Fitting a nanobody to the helical face of a STAS domain-containing protein

The chemical problem at this site on the target, a STAS domain-containing protein, was how to cover exposed leucines, isoleucine and methionine without stranding the polar groups among them. Burying hydrocarbon is favorable, but glutamine, histidine and glutamate need either water or a new partner.

Target sequence: MGLIEQAEATGGIDVVSSGGRTCVRMWGEVDGGLRDQASASMALALATTDPVVVDATDVRFIDSSGLAFILQLHLAAAESGQAVTLRDPNRAVLELLEMIGMGEAIVLEHVAPADRPAAS

Starting nanobody (VHH): QLQLQESGPGLVKPSETLSLTCTVSGGSVSASFVFNSWIRQPPGKGLEWIGHIFSGRLTFYNPSLKNRVTISVDTSKNQFSLKLSSVTAADTAVYYCARLNLEEGLEYSRGQGTLVTVSS

The predicted pose of the binder on its target:
């Protein structure tokens, strides 16, 4: 029964390091069920002094637990002097922040449009 | 029950400093894992985040306002305050204090708001 619950993932959080920065990636449904992944991801992101990007590109749903994780990571990194930005092109996190009047509390990373393929 | 109450002058002359105070009841202004925030809504516009203070010590300000904003705490009166210097008519808005507690799934409260008009 426990293996079935673990195999039925509806979302996730992980960490990818690249180019001198740390990307905390989120996807799917981000809620309290991801607490262990969130804790592990925070520990990894704060283990370095590299800038952090919180990437919410593939988030389909986020609740108060998921938002709390993002805000806690933002605060912890600020205390250690690490830059944190939010990549949220679909506005899944931003809409929730705006509803509570905090829409500008986290600096946004502007994602350049993908290079277009050459005309053929 | 947690309550927030804004107080301060409703009319401020251009070039002067807008000064507002928020009194917190039912919780400590310096509690850990708490953002105490100022937000505003200019007439006919959306909510704009001004800034916040975390746990009574770490401040963050909207970059567009940061040179004019100070947020501070008075723990003996359980209050936090906003000073916005060099005001113009563009600073006319309803000002709200708000509190976001990151523990146990985010607890959010906002005051009723107070209109501040900048006019000669």
């Amino acid at each position: 029964m426990g293996l079935i619950e673990q195999a039925e993932a509806t979302g996730g959080i992980d960490v990818v390091s690249s180019g001198g920065r740390t990307c905390v990636r989120m996807w799917g449904e981000v809620d309290g069920g991801l607490r262990d992944q969130a804790s592990a991801s925070m520990a990894l992101a704060l283990a370095t002094t590299d800038p952090v990007v919180v990437d919410a590109t593939d988030v389909r749903f986020i609740d108060s637990s998921g938002l709390a994780f993002i805000l806690q990571l933002h605060l912890a990194a600020a205390e250690s002097g690490q830059a944190v930005t939010l990549r949220d092109p679909n506005r899944a996190v931003l809409e929730l922040l705006e509803m509570i009047g905090m829409g500008e509390a986290i600096v946004l990373e502007h994602v350049a449009p993908a290079d277009r393929p050459a005309a053929s | 029950q947690l309550q927030l109450q804004e107080s301060g002058p409703g009319l401020v002359k251009p070039s002067e400093t807008l000064s507002l105070t928020c009194t917190v009841s039912g919780g400590s202004v310096s509690a850990s894992f708490v953002f105490n925030s100022w937000i505003r809504q200019p007439p006919g516009k959306g909510l704009e985040w001004i800034g916040h203070i975390f746990s009574g010590r770490l401040t963050f300000y909207n970059p567009s306002l940061k040179n004019r904003v100070t947020i501070s705490v008075d723990t003996s009166k359980n209050q936090f305050s906003l000073k916005l210097s060099s005001v113009t008519a563009a600073d006319t808005a309803v000002y709200y204090c708000a509190r976001l507690n990151l523990e146990e799934g985010l607890e959010y409260s906002r005051g009723q708001g107070t209109l501040v008009t900048v006019s000669s």

All structures and binding effects here came from a structure prediction model, and none was measured. Numbering is sequential along each chain, with no antibody scheme. Every mutation was made in the best binder so far, which I call the template.

The first mutant was F60->Y in CDR2, where the phenylalanine lay against target H74, L75 and A78. The model suggested that this lowered affinity. It could not place the mutant reliably, so a cost for burying the added hydroxyl was only a guess.

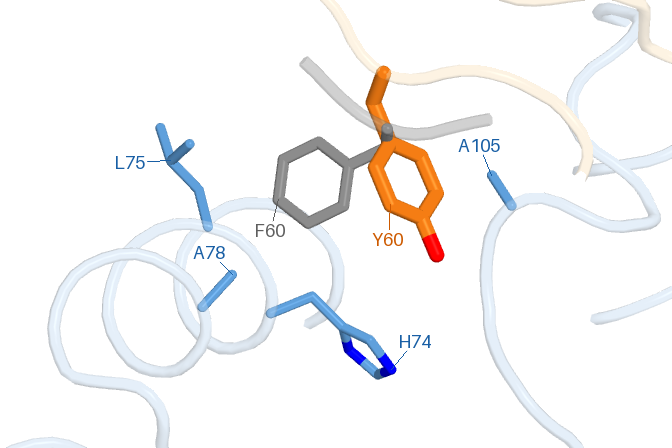
F60->Y near target H74, L75, A78 and A105, with the old side chain gray, the new one orange and target residues blue. Here and below, any dashes link polar atoms that lie close in one sampled model; the text counts only contacts that most of the models share.

Next, F60->Y was paired with F33->W, at a CDR1 position that had no lasting target contact. With both made, predicted binding fell sharply. No dependable pose emerged to show what either ring was doing.

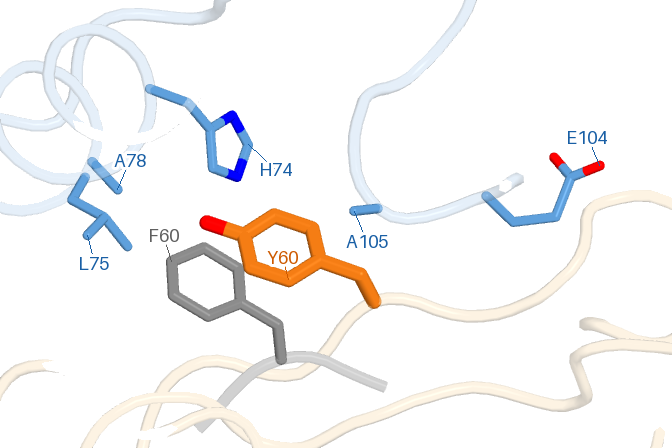
F60->Y beside target H74, L75, A78, E104 and A105.

The binder was then altered by F54->Y in CDR2 and G105->A in CDR3. F54 had rested on target L75, while G105 grazed target S64. The modelled grip tightened, and this became the template. Y54 kept L75, and the new alanine packed against S64. The backbone of binder L102 gained a hydrogen bond to target Q72, although binder L106 left target A68. CDR3 may have settled differently, but the comparison could not separate the two mutations.

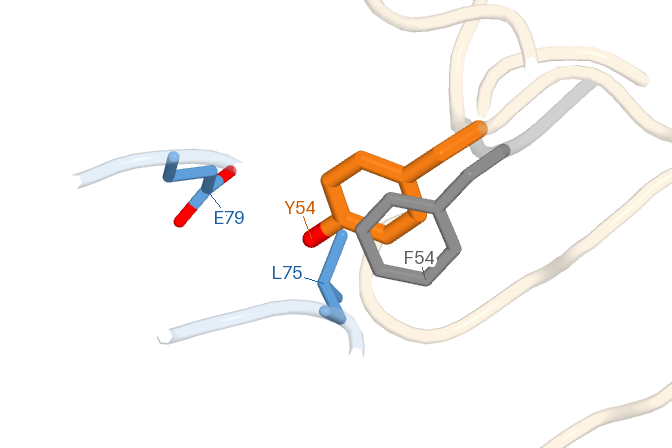
F54->Y with target L75 and E79.

S55->N changed a CDR2 serine that made no consistent contact with the target. Predicted affinity came out far higher, and the mutation was carried forward. The asparagine had no steady partner either, though binder F35 now reached target H74. The contacts did not explain so large a gain; an effect on loop shape was one possibility.

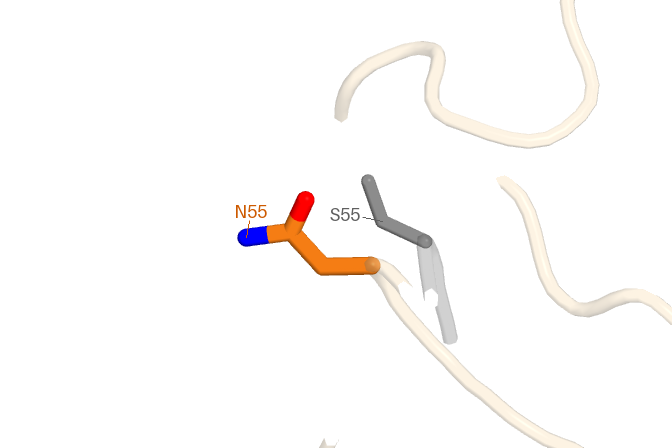
S55->N, with no target residue near enough to draw.

L102->W enlarged a CDR3 residue that sat against target L71 and Q72 and hydrogen-bonded to Q72 through its backbone. With tryptophan there, computed binding dropped steeply. The pose became uncertain, perhaps because an indole was too bulky for the leucine's place against the helix.

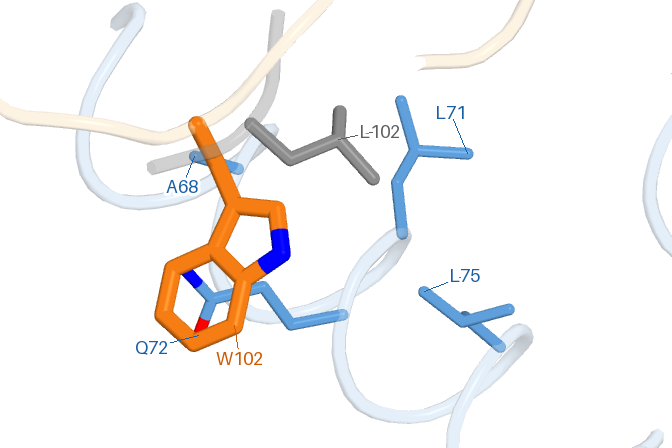
L102->W laid onto the template's pose, with target A68, L71, Q72 and L75.

F33->W and F60->Y were then made in this newer template, where F33 brushed target Q72 and F60 covered target H74 and A78. The predicted grip loosened greatly. As before, there was no trustworthy complex to interpret.

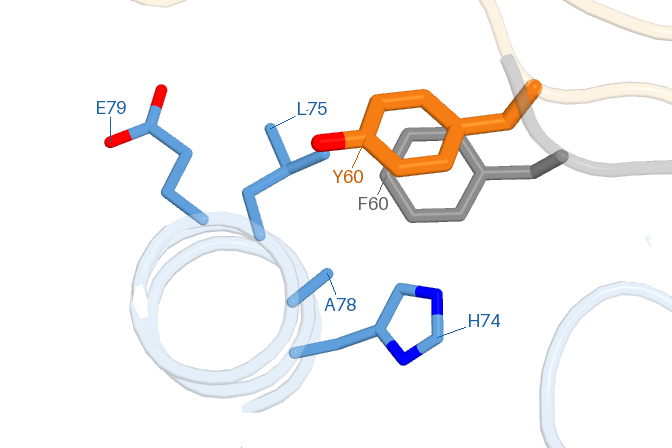
F60->Y from the double mutant, with target H74, L75, A78 and E79.

F60->Y alone followed, changing the same ring over target H74 and A78. The model put affinity far lower and again settled on no clear pose. The extra hydroxyl was therefore enough for a large loss without any change at position 33.

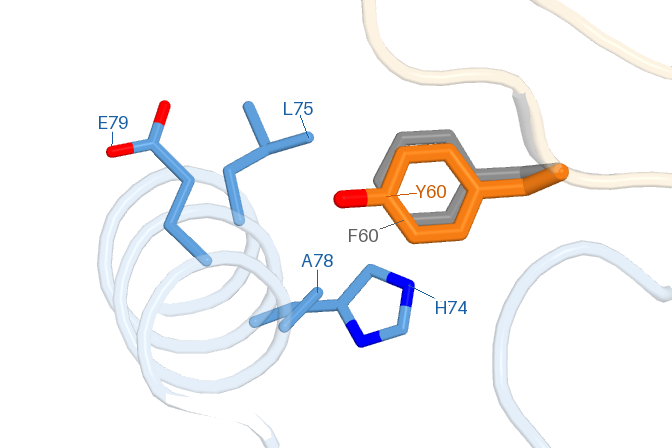
F60->Y alone, with target H74, L75, A78 and E79.

Y108->L replaced a CDR3 tyrosine that leaned on target I100 and hydrogen-bonded to its backbone. With leucine there, expected binding went down a long way, and the binder could not be placed with confidence. Leucine lacks the ring, the reach and the hydroxyl, any of which might have mattered.

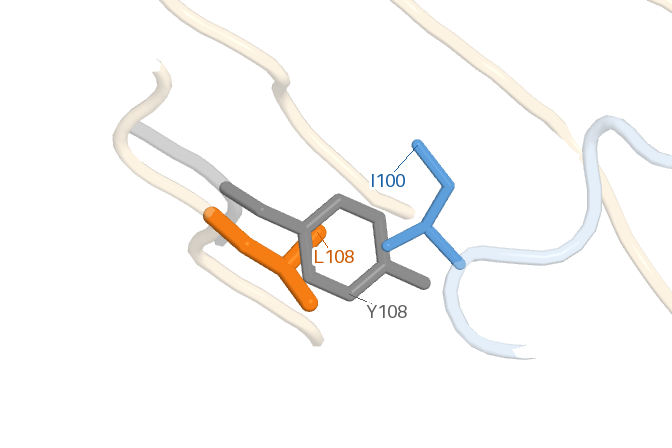
Y108->L next to target I100.

CDR1 was altered by F33->W and F35->L. F33 had only skimmed target Q72, whereas F35 lay on target H74 and L75. The computed grip tightened, and both mutations entered the template. W33 spread over Q72 and L75, L35 kept L75, and binder F60 regained it. The larger ring and smaller neighbor plausibly fitted better around that leucine, though neither mutation was made alone.

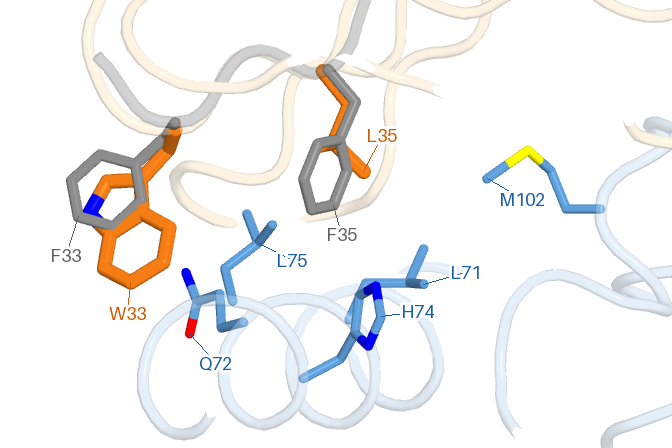
F33->W and F35->L among target L71, Q72, H74, L75 and M102.

E103->S shortened a CDR3 residue whose backbone hydrogen-bonded to target Q72. The model left affinity about where it was, so the template stayed. Serine made only glancing contact with Q72, suggesting that neither that bond nor the charge contributed much.

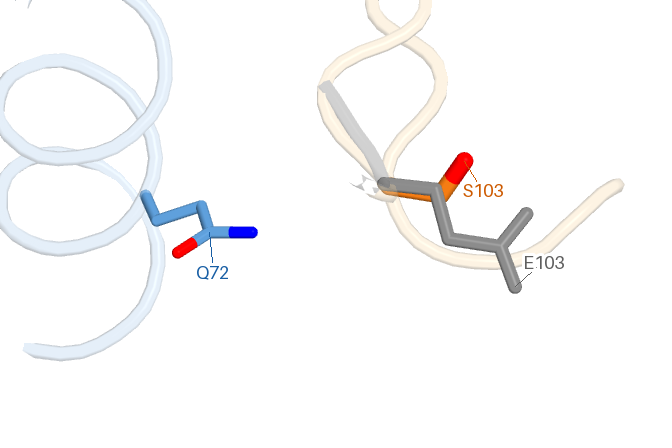
E103->S beside target Q72.

Y54->P came with E104->T. Binder Y54 had packed against target L75, and binder E104 in CDR3 had just reached target S65 and A68. With these changes, predicted binding fell heavily. Proline still met L75, threonine had no stable contact, and the backbone hydrogen bond between binder L106 and target S64 disappeared. Proline may have strained CDR2, or threonine may have moved CDR3.

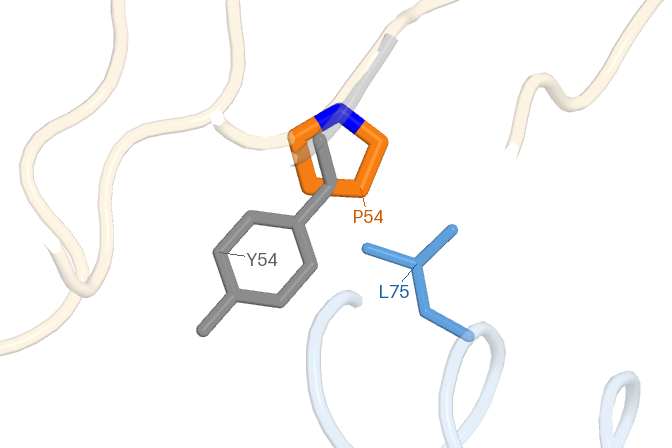
Y54->P at target L75, with the old binder laid onto the new pose.

The binder next received N55->G and Y108->F. By now N55 hydrogen-bonded to target E79, and Y108 still held target I100 by ring and hydroxyl. The modelled grip was essentially unchanged, and neither mutation was kept. Both hydrogen bonds went, but F108 stayed on I100 and binder L106 picked up target L67 and L71. Set beside Y108->L, this suggested that the ring mattered more than its hydroxyl.

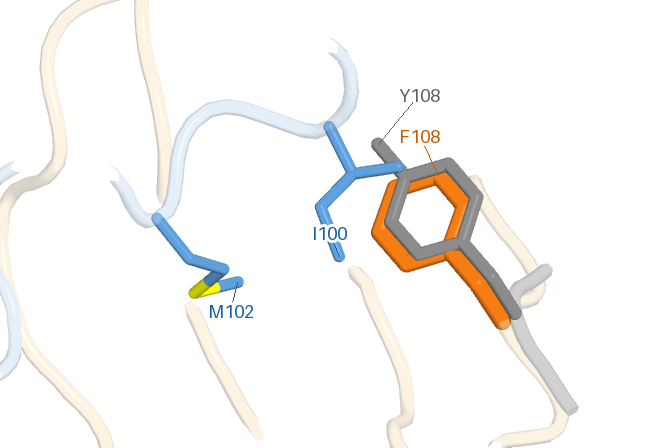
Y108->F with target I100 and M102.

S37->I, at a CDR1 serine in faint contact with target M102, was combined with F60->Y, whose original ring spanned target H74, L75 and A78. The model indicated much lower affinity. I37 packed against M102, but Y60 retained only A78. Among other losses, binder H52 gave up the template's hydrogen bond to target H74. Disturbed CDR2 packing probably outweighed any added burial.

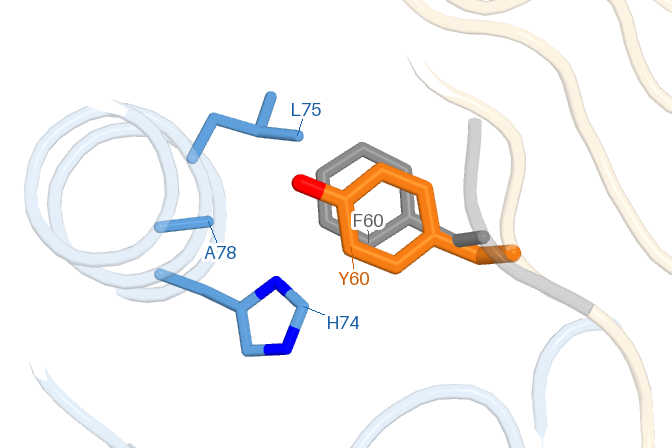
F60->Y against target H74, L75 and A78.

F60->Y with Y108->F added a hydroxyl to the ring over target H74, L75 and A78 and removed the one bonded to target I100. Computed binding went down sharply. F108 held on to I100, while Y60 again kept just A78 and binder H52 lost its bond to H74. Since F108 had been tolerated in another pairing, Y60 was the likelier cause.

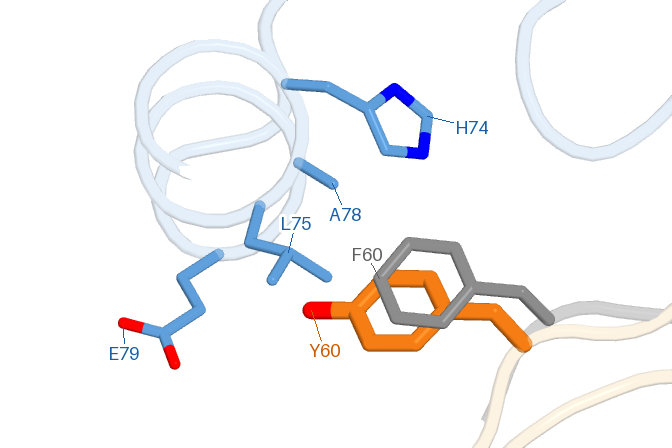
F60->Y near target H74, L75, A78 and E79.

The binder was altered by A105->G, removing the methyl that rested on target S64. Its predicted grip stayed much the same, and the template kept alanine. Glycine grazed target A68, and the backbone bonds from binder E103 and L106 to target Q72 and S64 were lost. The methyl seemed dispensable, at least in this background.

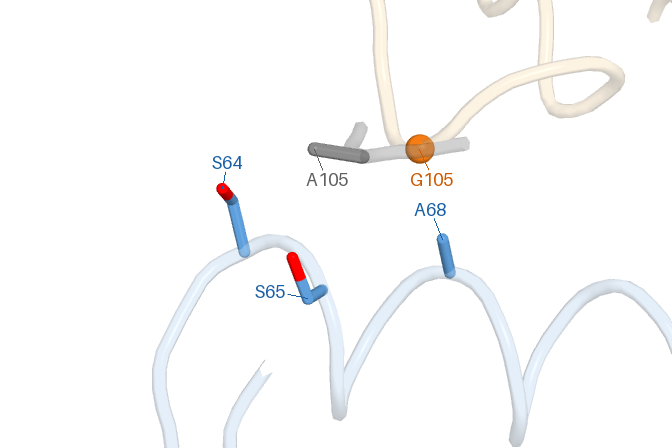
Binder A105->G with target S64, S65 and A68.

W33->Y shrank the ring covering target Q72 and L75. The model suggested that affinity ended up lower. Tyrosine found no steady contact, and binder H52 and F60 both lost target H74. The broader indole probably reached the helix where a single ring fell short.

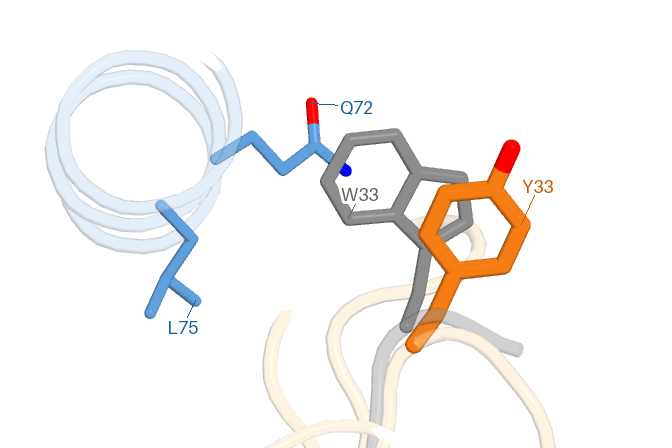
W33->Y beside target Q72 and L75.

L58->H in CDR2 and L106->W in CDR3 changed two leucines. L58 had touched target A78 and E79, while L106 lay on target S64 and A68 with a backbone bond to S64. With both replaced, expected binding dropped greatly. H58 kept only E79, and W106 met target S64, L67 and I100 without the bond. Binder H52 and F60 lost target H74, and binder L100 lost target M102. Polarity at 58 or bulk at 106 could have unseated the binder.

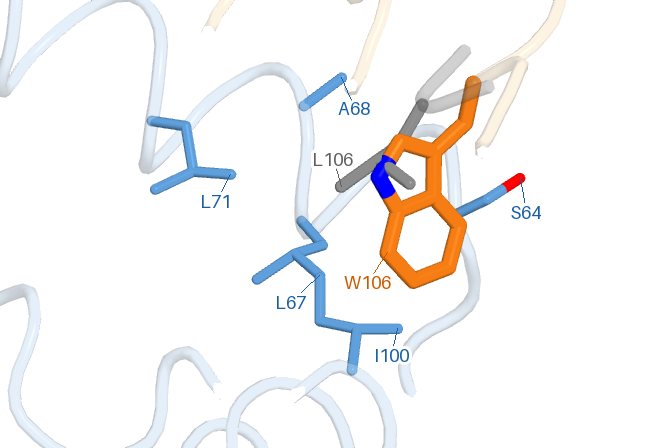
L106->W among target S64, L67, A68, L71 and I100.

CDR2 was altered by L58->F, over target A78 and E79, and F60->L, over target H74, L75 and A78. The predicted grip became far looser. The pose shifted, leaving F58 on E79 and L60 on H74, and hydrogen bonds to target H74, Q72 and E104 broke. Both residues remained hydrophobic, so shape was the likely problem.

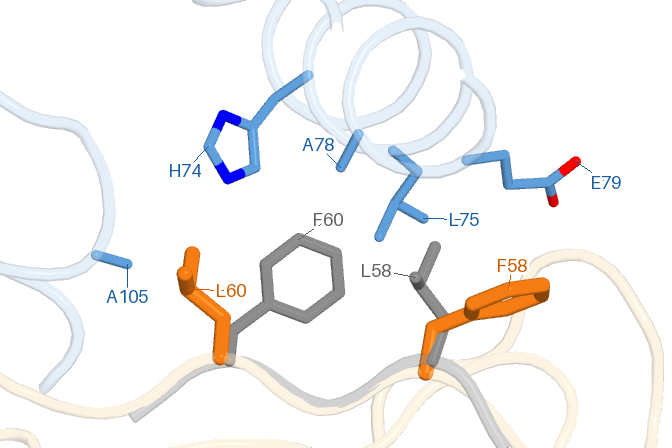
L58->F and F60->L with target H74, L75, A78, E79 and A105.

The best design carried F33->W, F35->L, F54->Y, S55->N and G105->A. It was predicted to bind far better than the start, with a confidently modelled interface.

Final sequence: QLQLQESGPGLVKPSETLSLTCTVSGGSVSASWVLNSWIRQPPGKGLEWIGHIYNGRLTFYNPSLKNRVTISVDTSKNQFSLKLSSVTAADTAVYYCARLNLEEALEYSRGQGTLVTVSS

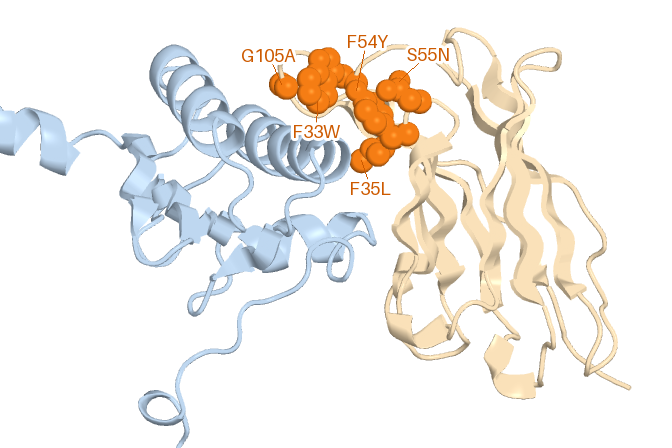
The final complex, with the target pale blue, the binder pale orange and the side chains changed from the start as orange spheres.

For this target, the predictions favored surrounding its L75 with binder W33, L35, Y54 and F60. Polar partners lined that cluster: binder H52 bonded to target H74, and binder R57 and N55 engaged target E79. Asparagine at 55 did far better than serine, although glycine was tolerated in a double mutant. In CDR3, the model favored leucine at 102 against target L71 and Q72 and an aromatic ring at 108 against target I100, with more latitude at 103 and 105. Framework I39, L47 and W49 covered the target loop from G101 to A105 but were never varied.

The clearest changes to avoid, by these predictions, were tyrosine at 60, tryptophan at 102 and leucine at 108, followed by tyrosine at 33. Proline at 54, leucine at 60 and replacements for L58 or L106 also looked unfavorable, though each was seen only alongside another mutation.